Mutating a minibinder against a Streptomyces alpha-ribazole phosphatase

A tryptophan on a helix marks this site on the target, a Streptomyces alpha-ribazole phosphatase/probable phosphoglycerate mutase. Beside it run loops rich in proline and aspartate. All structures and binding effects here are estimates from structure prediction, not measurements.

Target sequence: MTSHVLTVVRHAPTESNGAKVFMGCADVPATAEGLRSAASRAPVFRDLDCAPVFASPLSRAWETAAALFPDDVVRPDPRLVERDLGEWAGQPQSHVRAKFPQAFLSNGAMDPRFTPPGGETLDAFEARIRSFLQDAAELGGASSPAAVSHNGWIRTAHYVLGMIAVEQIFAEGIPFLEPIDLDLRPLTAGRVASR

Starting binder, 85 residues: MEELLKRKEELKKEIKEFKKEGVEEFKKEMTEYLDIFGNYFYKTGMPRGFLLALKIAERQLEKVKSGEKFKQRGNNNLSKYKNLK

In silico complex, binder last:
Amino acid sequence: MTSHVLTVVRHAPTESNGAKVFMGCADVPATAEGLRSAASRAPVFRDLDCAPVFASPLSRAWETAAALFPDDVVRPDPRLVERDLGEWAGQPQSHVRAKFPQAFLSNGAMDPRFTPPGGETLDAFEARIRSFLQDAAELGGASSPAAVSHNGWIRTAHYVLGMIAVEQIFAEGIPFLEPIDLDLRPLTAGRVASR
Amino acid sequence: MEELLKRKEELKKEIKEFKKEGVEEFKKEMTEYLDIFGNYFYKTGMPRGFLLALKIAERQLEKVKSGEKFKQRGNNNLSKYKNLK
């Protein structure tokens, strides 16, 4: 049976999450409490029987993946890294809002179409997400693959798959450590398997 | 970071010298894994990531030594990763 599902999981919490500091692609680790929480959930993720297991190489995601899937050969994939937020990384979100009000929508959510200074454009971020999702869609096997990644990545992946509009990317957040199934069929609709 | 490179080479040697019938795919895949992802974390300056990759490979060796068969789960083609930036 061939699966068209990718299970995605947001990394365990970091200190920056609690402090409301932008991280982007900065290598901020998960908290020890967060990693203990991830480890306690390993039986739930084992029951999902996902394979292969991928993770963003950023410490918060990579260490979360190892805790959630302790018996798997977890594979880092740089395409899973959070959006590079350039000069915003390491800054309190309130400071960025004050300095760049034009980067936020009327509902207060970050506008993903705005490129932070020195950061990654939405088009570039979208392209590497699409590249990963296309590869994942070709992993035909008995098990669905899993990927441990970040809030912005997972929300933007929903946009790439046509599940939400671009303005909705940051309307809601992704809960930490929760498996979410992404239906990859929108990426395979015009493709013939070429193996 | 130099200590982690030394540890990687020691682990690769231990994997290569491990004698047991039916482990050649294990040896090949774990050696590739360590080289590809060890090199990635070395080049990007990520010692925590490098250490974790080593621990993952160590755990797999421990499992094979204890009598478990090494099983590929899902697509295991690492060639796409040989040129990671």

The binder's second and third helices lie around target Trp62, Val73 and Pro76, and its tail runs past target Arg75. Mutations are always in the binder, and the starting design is the first lead.

Mutant 1 carries p.Tyr40Gln, p.Ile56Arg and p.Arg73Gln. With the current lead as reference, predicted affinity falls sharply. No reliable pose emerges. In the lead, binder Tyr40 rests on target Pro57 and Pro78, Ile56 on target Trp62 and Val73, and Arg73 pairs with target Asp49 and Asp72. Losing nonpolar packing and charge pairing together may be too much.

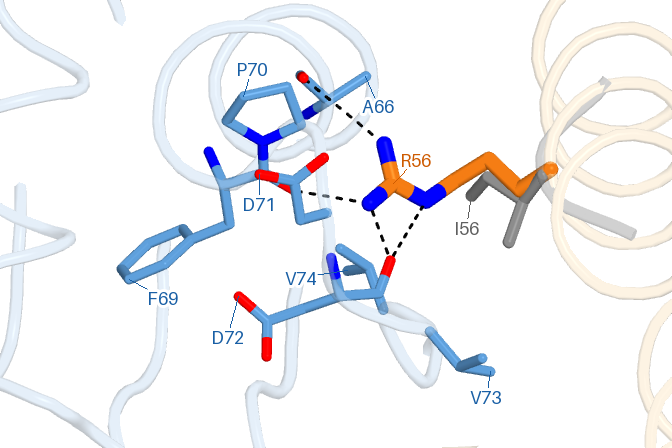
p.Ile56Arg near target Asp71, Asp72 and Val73, with the old side chain gray, the new one orange and target residues blue. Each close-up shows one of several predicted models, with close polar atoms joined by dashes; some don't hold up in repeat predictions, and the text doesn't count them.

Mutant 2 combines p.Ile56Phe and p.Asn76Tyr. Its predicted affinity trails the current lead's by far. Binder Phe56 contacts target Asp72 and Val73 but leaves Trp62, and binder Arg59 loses its salt bridge to target Asp71. The new Tyr76 packs on target Pro52, Phe54, Arg75 and Leu139, which apparently does not compensate.

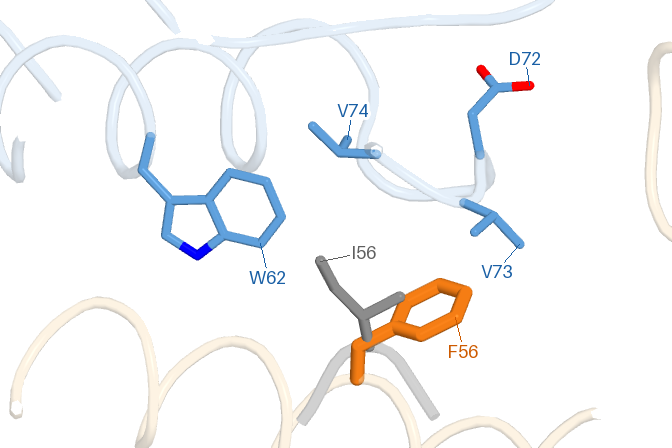
p.Ile56Phe with target Trp62, Asp72 and Val73.

Mutant 3 has p.Leu52Asp and p.Arg73Asn. Versus the current lead, it is predicted to bind much worse. Its placement is uncertain. Binder Leu52 had packed on target Trp62, Glu63 and Ala66, where an aspartate would plausibly be repelled, and asparagine cannot supply Arg73's positive charge.

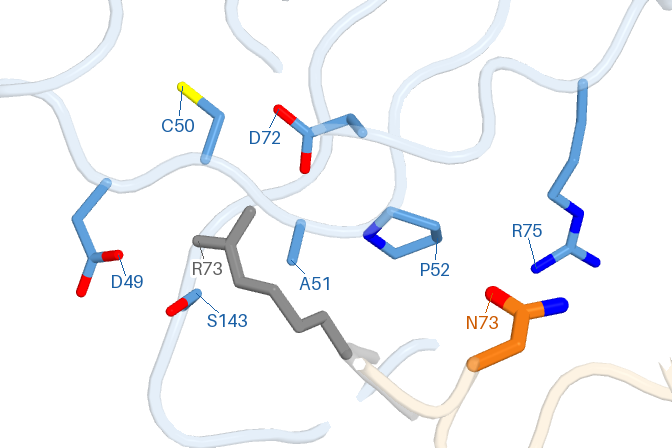
p.Arg73Asn laid onto the earlier pose, near target Asp49, Cys50 and Asp72.

Mutant 4 introduces p.Glu29Phe and p.Arg59Lys. Predicted affinity increases over the current lead. Binder Glu29, on the second helix, had no stable contact, whereas Phe29 packs on target Val73 and Arg75. Lys59 keeps arginine's hydrogen bond to the target Pro70 backbone and salt bridge to Asp71. The added packing is the likelier cause, though neither mutation is tested alone. Both are carried forward.

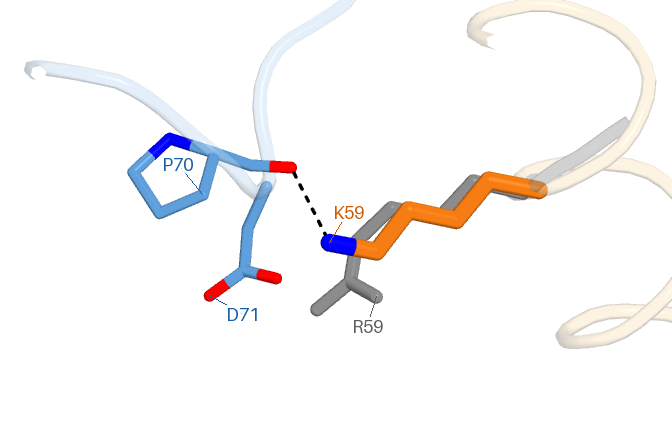
p.Arg59Lys with target Pro70 and Asp71.

Mutant 5 carries p.Ile56Lys, p.Lys63His and p.Asn75Gln. Its computed affinity falls far short of the current lead's. The complex has no dependable pose. Lysine brings charge to the nonpolar spot between target Trp62 and Val73, and mostly neutral histidine is a doubtful replacement in the salt bridge to target Asp71. Binder Asn75 had bonded to target Arg75 through the backbone.

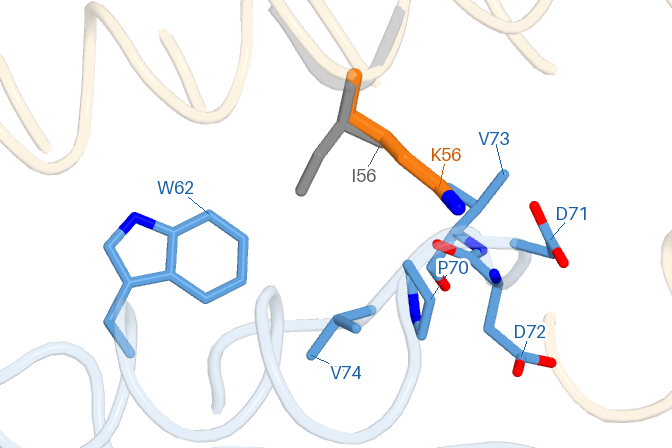
p.Ile56Lys laid onto the earlier pose, near target Trp62 and Val73.

Mutant 6 combines p.Phe37Met, p.Phe70Gln and p.Asn75Asp. It is modelled as a much weaker binder than the current lead. Binder Met37 still packs on target Pro76, Asp75 keeps the backbone bond to target Arg75, and Phe70 had only grazed target Val73. These sites explain little, but elsewhere binder Met30 leaves target Val73, and binder Lys80 and Tyr81 lose their bonds to target Asp135 and Asp77.

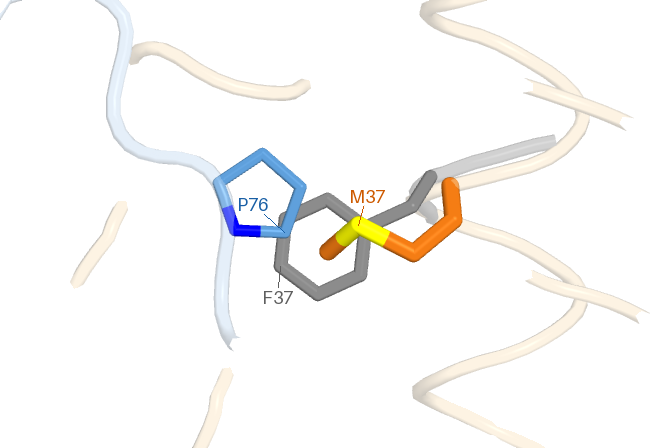
p.Phe37Met with target Pro76.

Mutant 7 has p.Leu52Phe, p.Ile56Val and p.Gln60Lys. Predicted affinity drops steeply from the current lead. On the binder's third helix, Phe52 loses target Glu63, the shorter Val56 misses target Trp62, and Lys60 only brushes target Val73, where glutamine packed. Binder Gly49's backbone hydrogen bond to Trp62 also goes, suggesting that shape matters here as well as hydrophobicity.

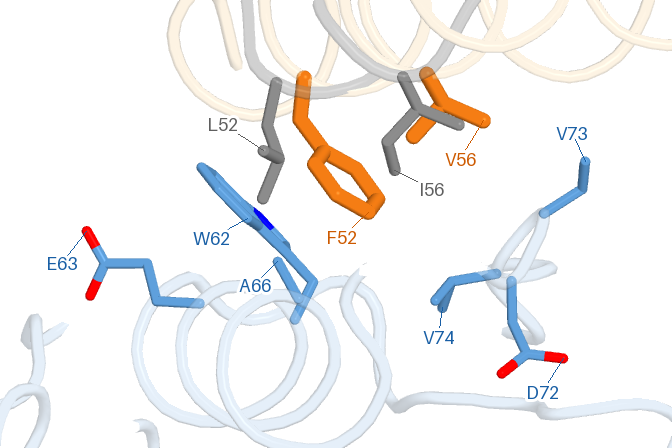
p.Leu52Phe and p.Ile56Val with target Trp62, Glu63, Ala66 and Val73.

Mutant 8 introduces p.Phe37Asn, p.Tyr40Arg and p.Gly49Ala. Its expected affinity lies far below the current lead's. No convincing pose is found. Polar side chains replace the rings that covered target Pro57, Pro76 and Pro78, and alanine may crowd the binder backbone's approach to target Trp62.

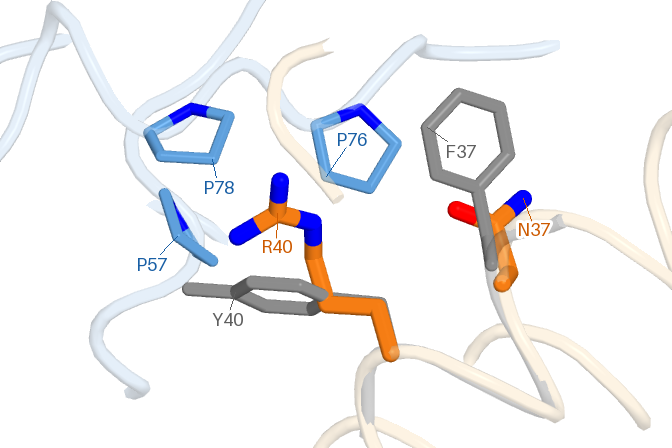
p.Tyr40Arg and p.Phe37Asn laid onto the earlier pose, with target Pro57, Pro76 and Pro78.

Mutant 9 carries p.Tyr40Trp and p.Leu78Gln. Versus the current lead, it is predicted to bind worse. Binder Trp40 covers target Pro57 and Pro78 as tyrosine did, while Gln78 gives up leucine's packing on target Arg75. That loss in the tail may be the cost, although the larger ring could contribute.

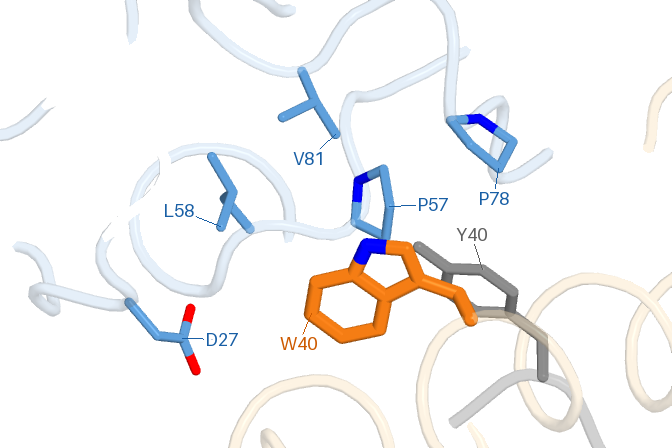
p.Tyr40Trp with target Pro57, Leu58 and Pro78.

Mutant 10 combines p.Arg73Met and p.Asn76Trp. Modelled affinity decreases relative to the current lead. Binder Met73 loses the salt bridges to target Asp49 and Asp72 and the hydrogen bond to the Cys50 backbone. Binder Trp76 gains packing on target Phe54, Arg75, Asp135 and Leu139, perhaps softening the loss, but binder Leu78 comes off Arg75.

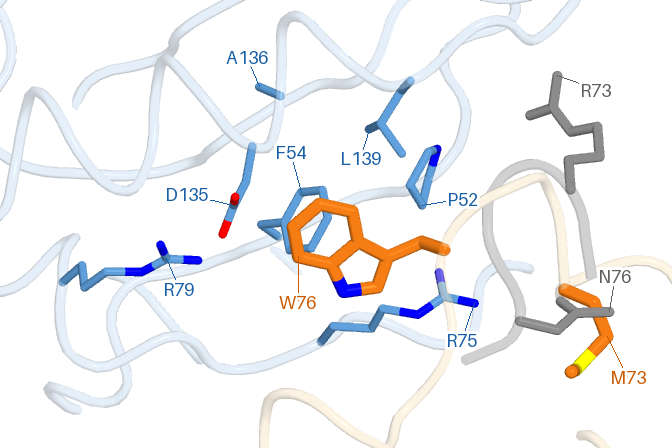
p.Arg73Met and p.Asn76Trp near target Phe54, Arg75 and Leu139, with the old binder laid onto the new pose.

Mutant 11 has p.Phe29Tyr and p.Gly74Ala. Its predicted affinity roughly equals the current lead's. Binder Tyr29 stays on target Val73 and trades packing on Arg75 for a hydrogen bond to it. Binder Ala74, like glycine, just skims target Pro52. Either ring seems to serve at position 29, and the lead is unchanged.

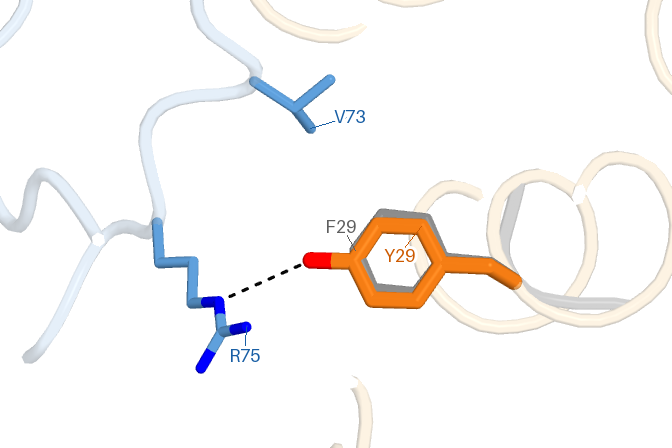
p.Phe29Tyr with target Val73 and Arg75.

Mutant 12 introduces p.Lys16Glu, p.Thr31Val and p.Ala53Leu. Versus the current lead, it is predicted to bind better. Binder Leu53 packs on target Trp62, which alanine scarcely reached, and binder Phe37 gains contact with target Arg75. Binder positions 16 and 31 make no lasting target contact before or after. Fuller cover of the tryptophan is a plausible cause, though it is not isolated. All three mutations are carried forward.

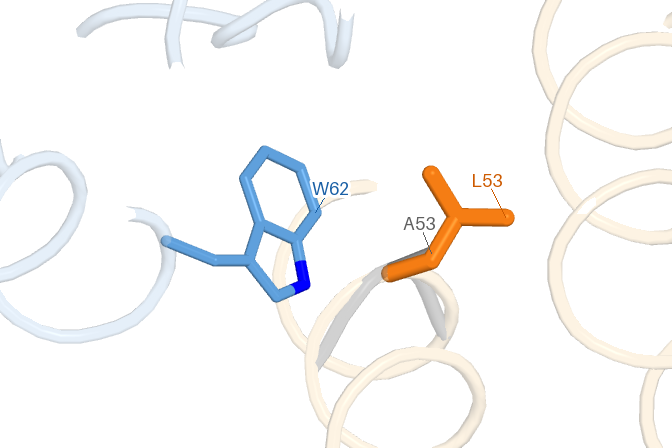
p.Ala53Leu with target Trp62.

Mutant 13 carries p.Phe37Leu and p.Arg73Tyr. Predicted affinity decreases greatly against the current lead. Binder Leu37 keeps target Pro76 but loses Arg75. Binder Tyr73 lies on target Ala51 and Pro52 without the salt bridges, and binder Asn75 loses its backbone bond to target Arg75. A neutral ring seems a poor substitute beside the aspartates.

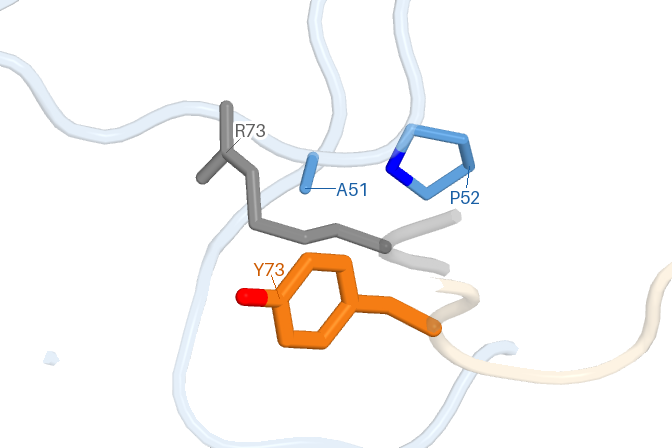
p.Arg73Tyr near target Ala51 and Pro52, with the old binder laid onto the new pose.

Mutant 14 combines p.Gly49Ile and p.Leu52Asn. Its computed affinity trails the current lead's by a wide margin. Binder Ile49 packs on target Asp27 and Leu58, without glycine's backbone bond to Trp62. Binder Asn52 hydrogen-bonds to target Ser59 and still touches Trp62, but loses Glu63 and Ala66. Binder Phe41 also leaves Trp62, so bulk at position 49 may disturb the close fit.

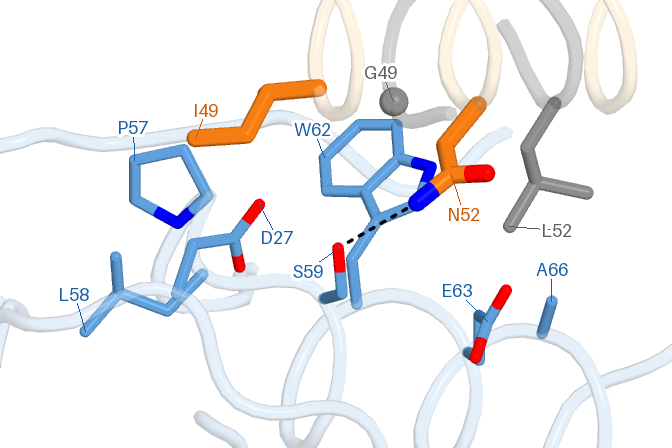
p.Leu52Asn and p.Gly49Ile with target Asp27, Leu58, Ser59 and Trp62.

Mutant 15 has p.Phe29Lys, p.Lys59Tyr and p.Arg73Trp. Binding is predicted to be far weaker than for the current lead. Binder Lys29 abandons target Val73 and Arg75, and Tyr59 offers target Asp71 a hydrogen bond in place of a salt bridge. Binder Trp73 moves from the aspartates to target Val73 and Arg75. Lost charge pairing and lost packing probably both count.

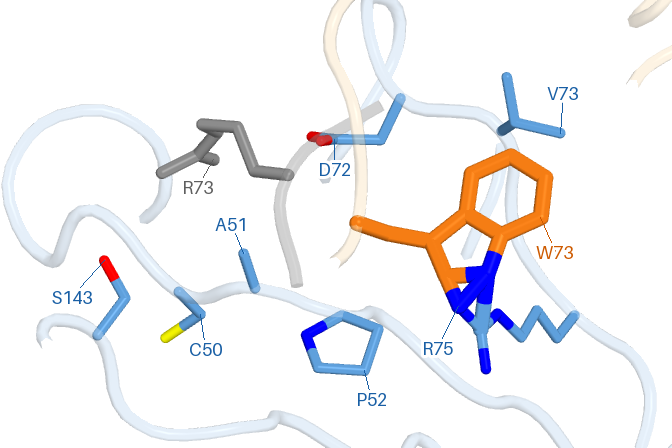
p.Arg73Trp with target Asp72, Val73 and Arg75.

Mutant 16 introduces p.Leu53Glu, p.Ile56Val and p.Lys63Val. Expected affinity falls heavily from the current lead. Binder Glu53 hardly meets target Trp62, Val56 retains only target Val73, and Val63 cannot pair with target Asp71. Binder Phe29, Met30 and Phe37 shed contacts too. Uncovering the tryptophan likely accounts for part of the loss.

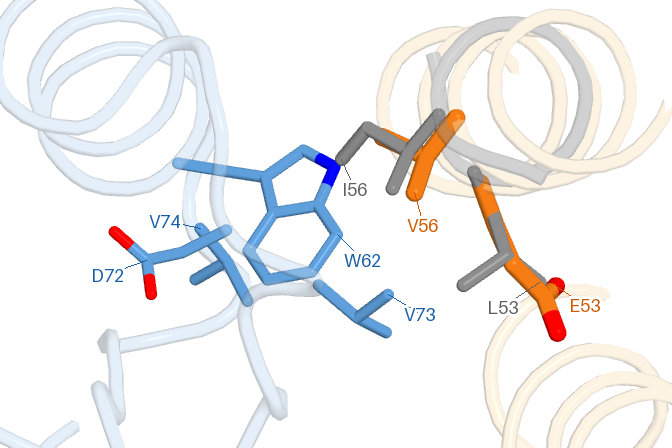
p.Ile56Val and p.Leu53Glu with target Trp62 and Val73.

Mutant 17 carries p.Lys63Tyr, p.Gln72Met and p.Gly74Ala. Its predicted affinity is far below the current lead's. The pose shifts. Binder Tyr63 replaces the salt bridge to target Asp71 with a hydrogen bond, and Met72 loses glutamine's packing and hydrogen bond to the target Val73 backbone. Since p.Gly74Ala appeared tolerated in mutant 11, the other two are the likelier causes.

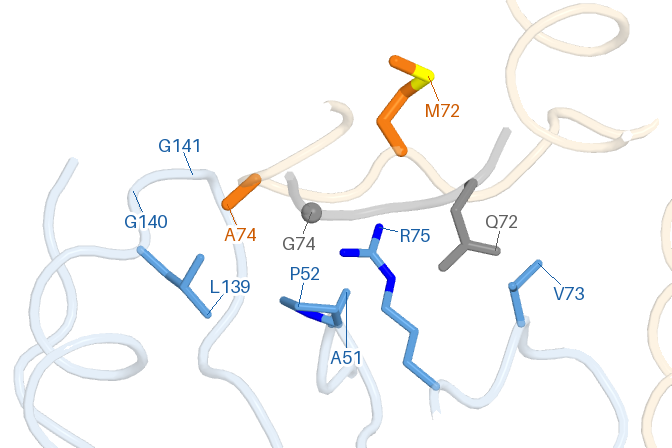
p.Gly74Ala and p.Gln72Met near target Pro52, Val73 and Arg75.

The best design is mutant 12, which differs from the start by p.Lys16Glu, p.Glu29Phe, p.Thr31Val, p.Ala53Leu and p.Arg59Lys. It is predicted to bind far better than the start, with a confidently modelled interface.

Its sequence: MEELLKRKEELKKEIEEFKKEGVEEFKKFMVEYLDIFGNYFYKTGMPRGFLLLLKIAEKQLEKVKSGEKFKQRGNNNLSKYKNLK

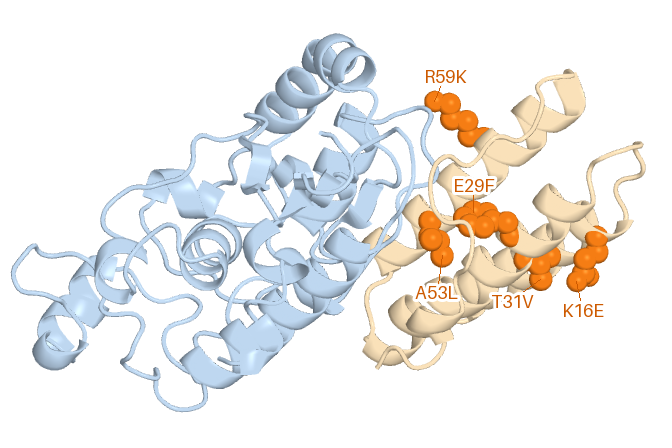
The whole final complex, target pale blue and binder pale orange, with side chains that differ from the start as orange spheres.

Because mutations come in groups, the preferences of single positions are inferences. The predictions favor close aliphatic packing on target Trp62 from binder Leu52, Leu53 and Ile56, with glycine at 49 allowing a backbone hydrogen bond. They favor aromatic rings on the second helix: phenylalanine or tyrosine at 29 against target Val73 and Arg75, and Tyr33, Phe37, Tyr40 and Phe41 along target Val73, Val74 and the prolines.

At the acidic edge, they favor positive charge: lysine or arginine at binder position 59 and lysine at 63 for target Asp71, and arginine at 73 for target Asp49 and Asp72. Binder Gln72 and Leu78 also seem worth keeping for their hold on target Val73 and Arg75.

The predictions disfavor polar, charged, shorter or aromatic replacements in the aliphatic cluster on Trp62, a side chain at position 49, loss of the rings over the prolines, and neutral residues in place of the salt bridges, even when these bring new packing.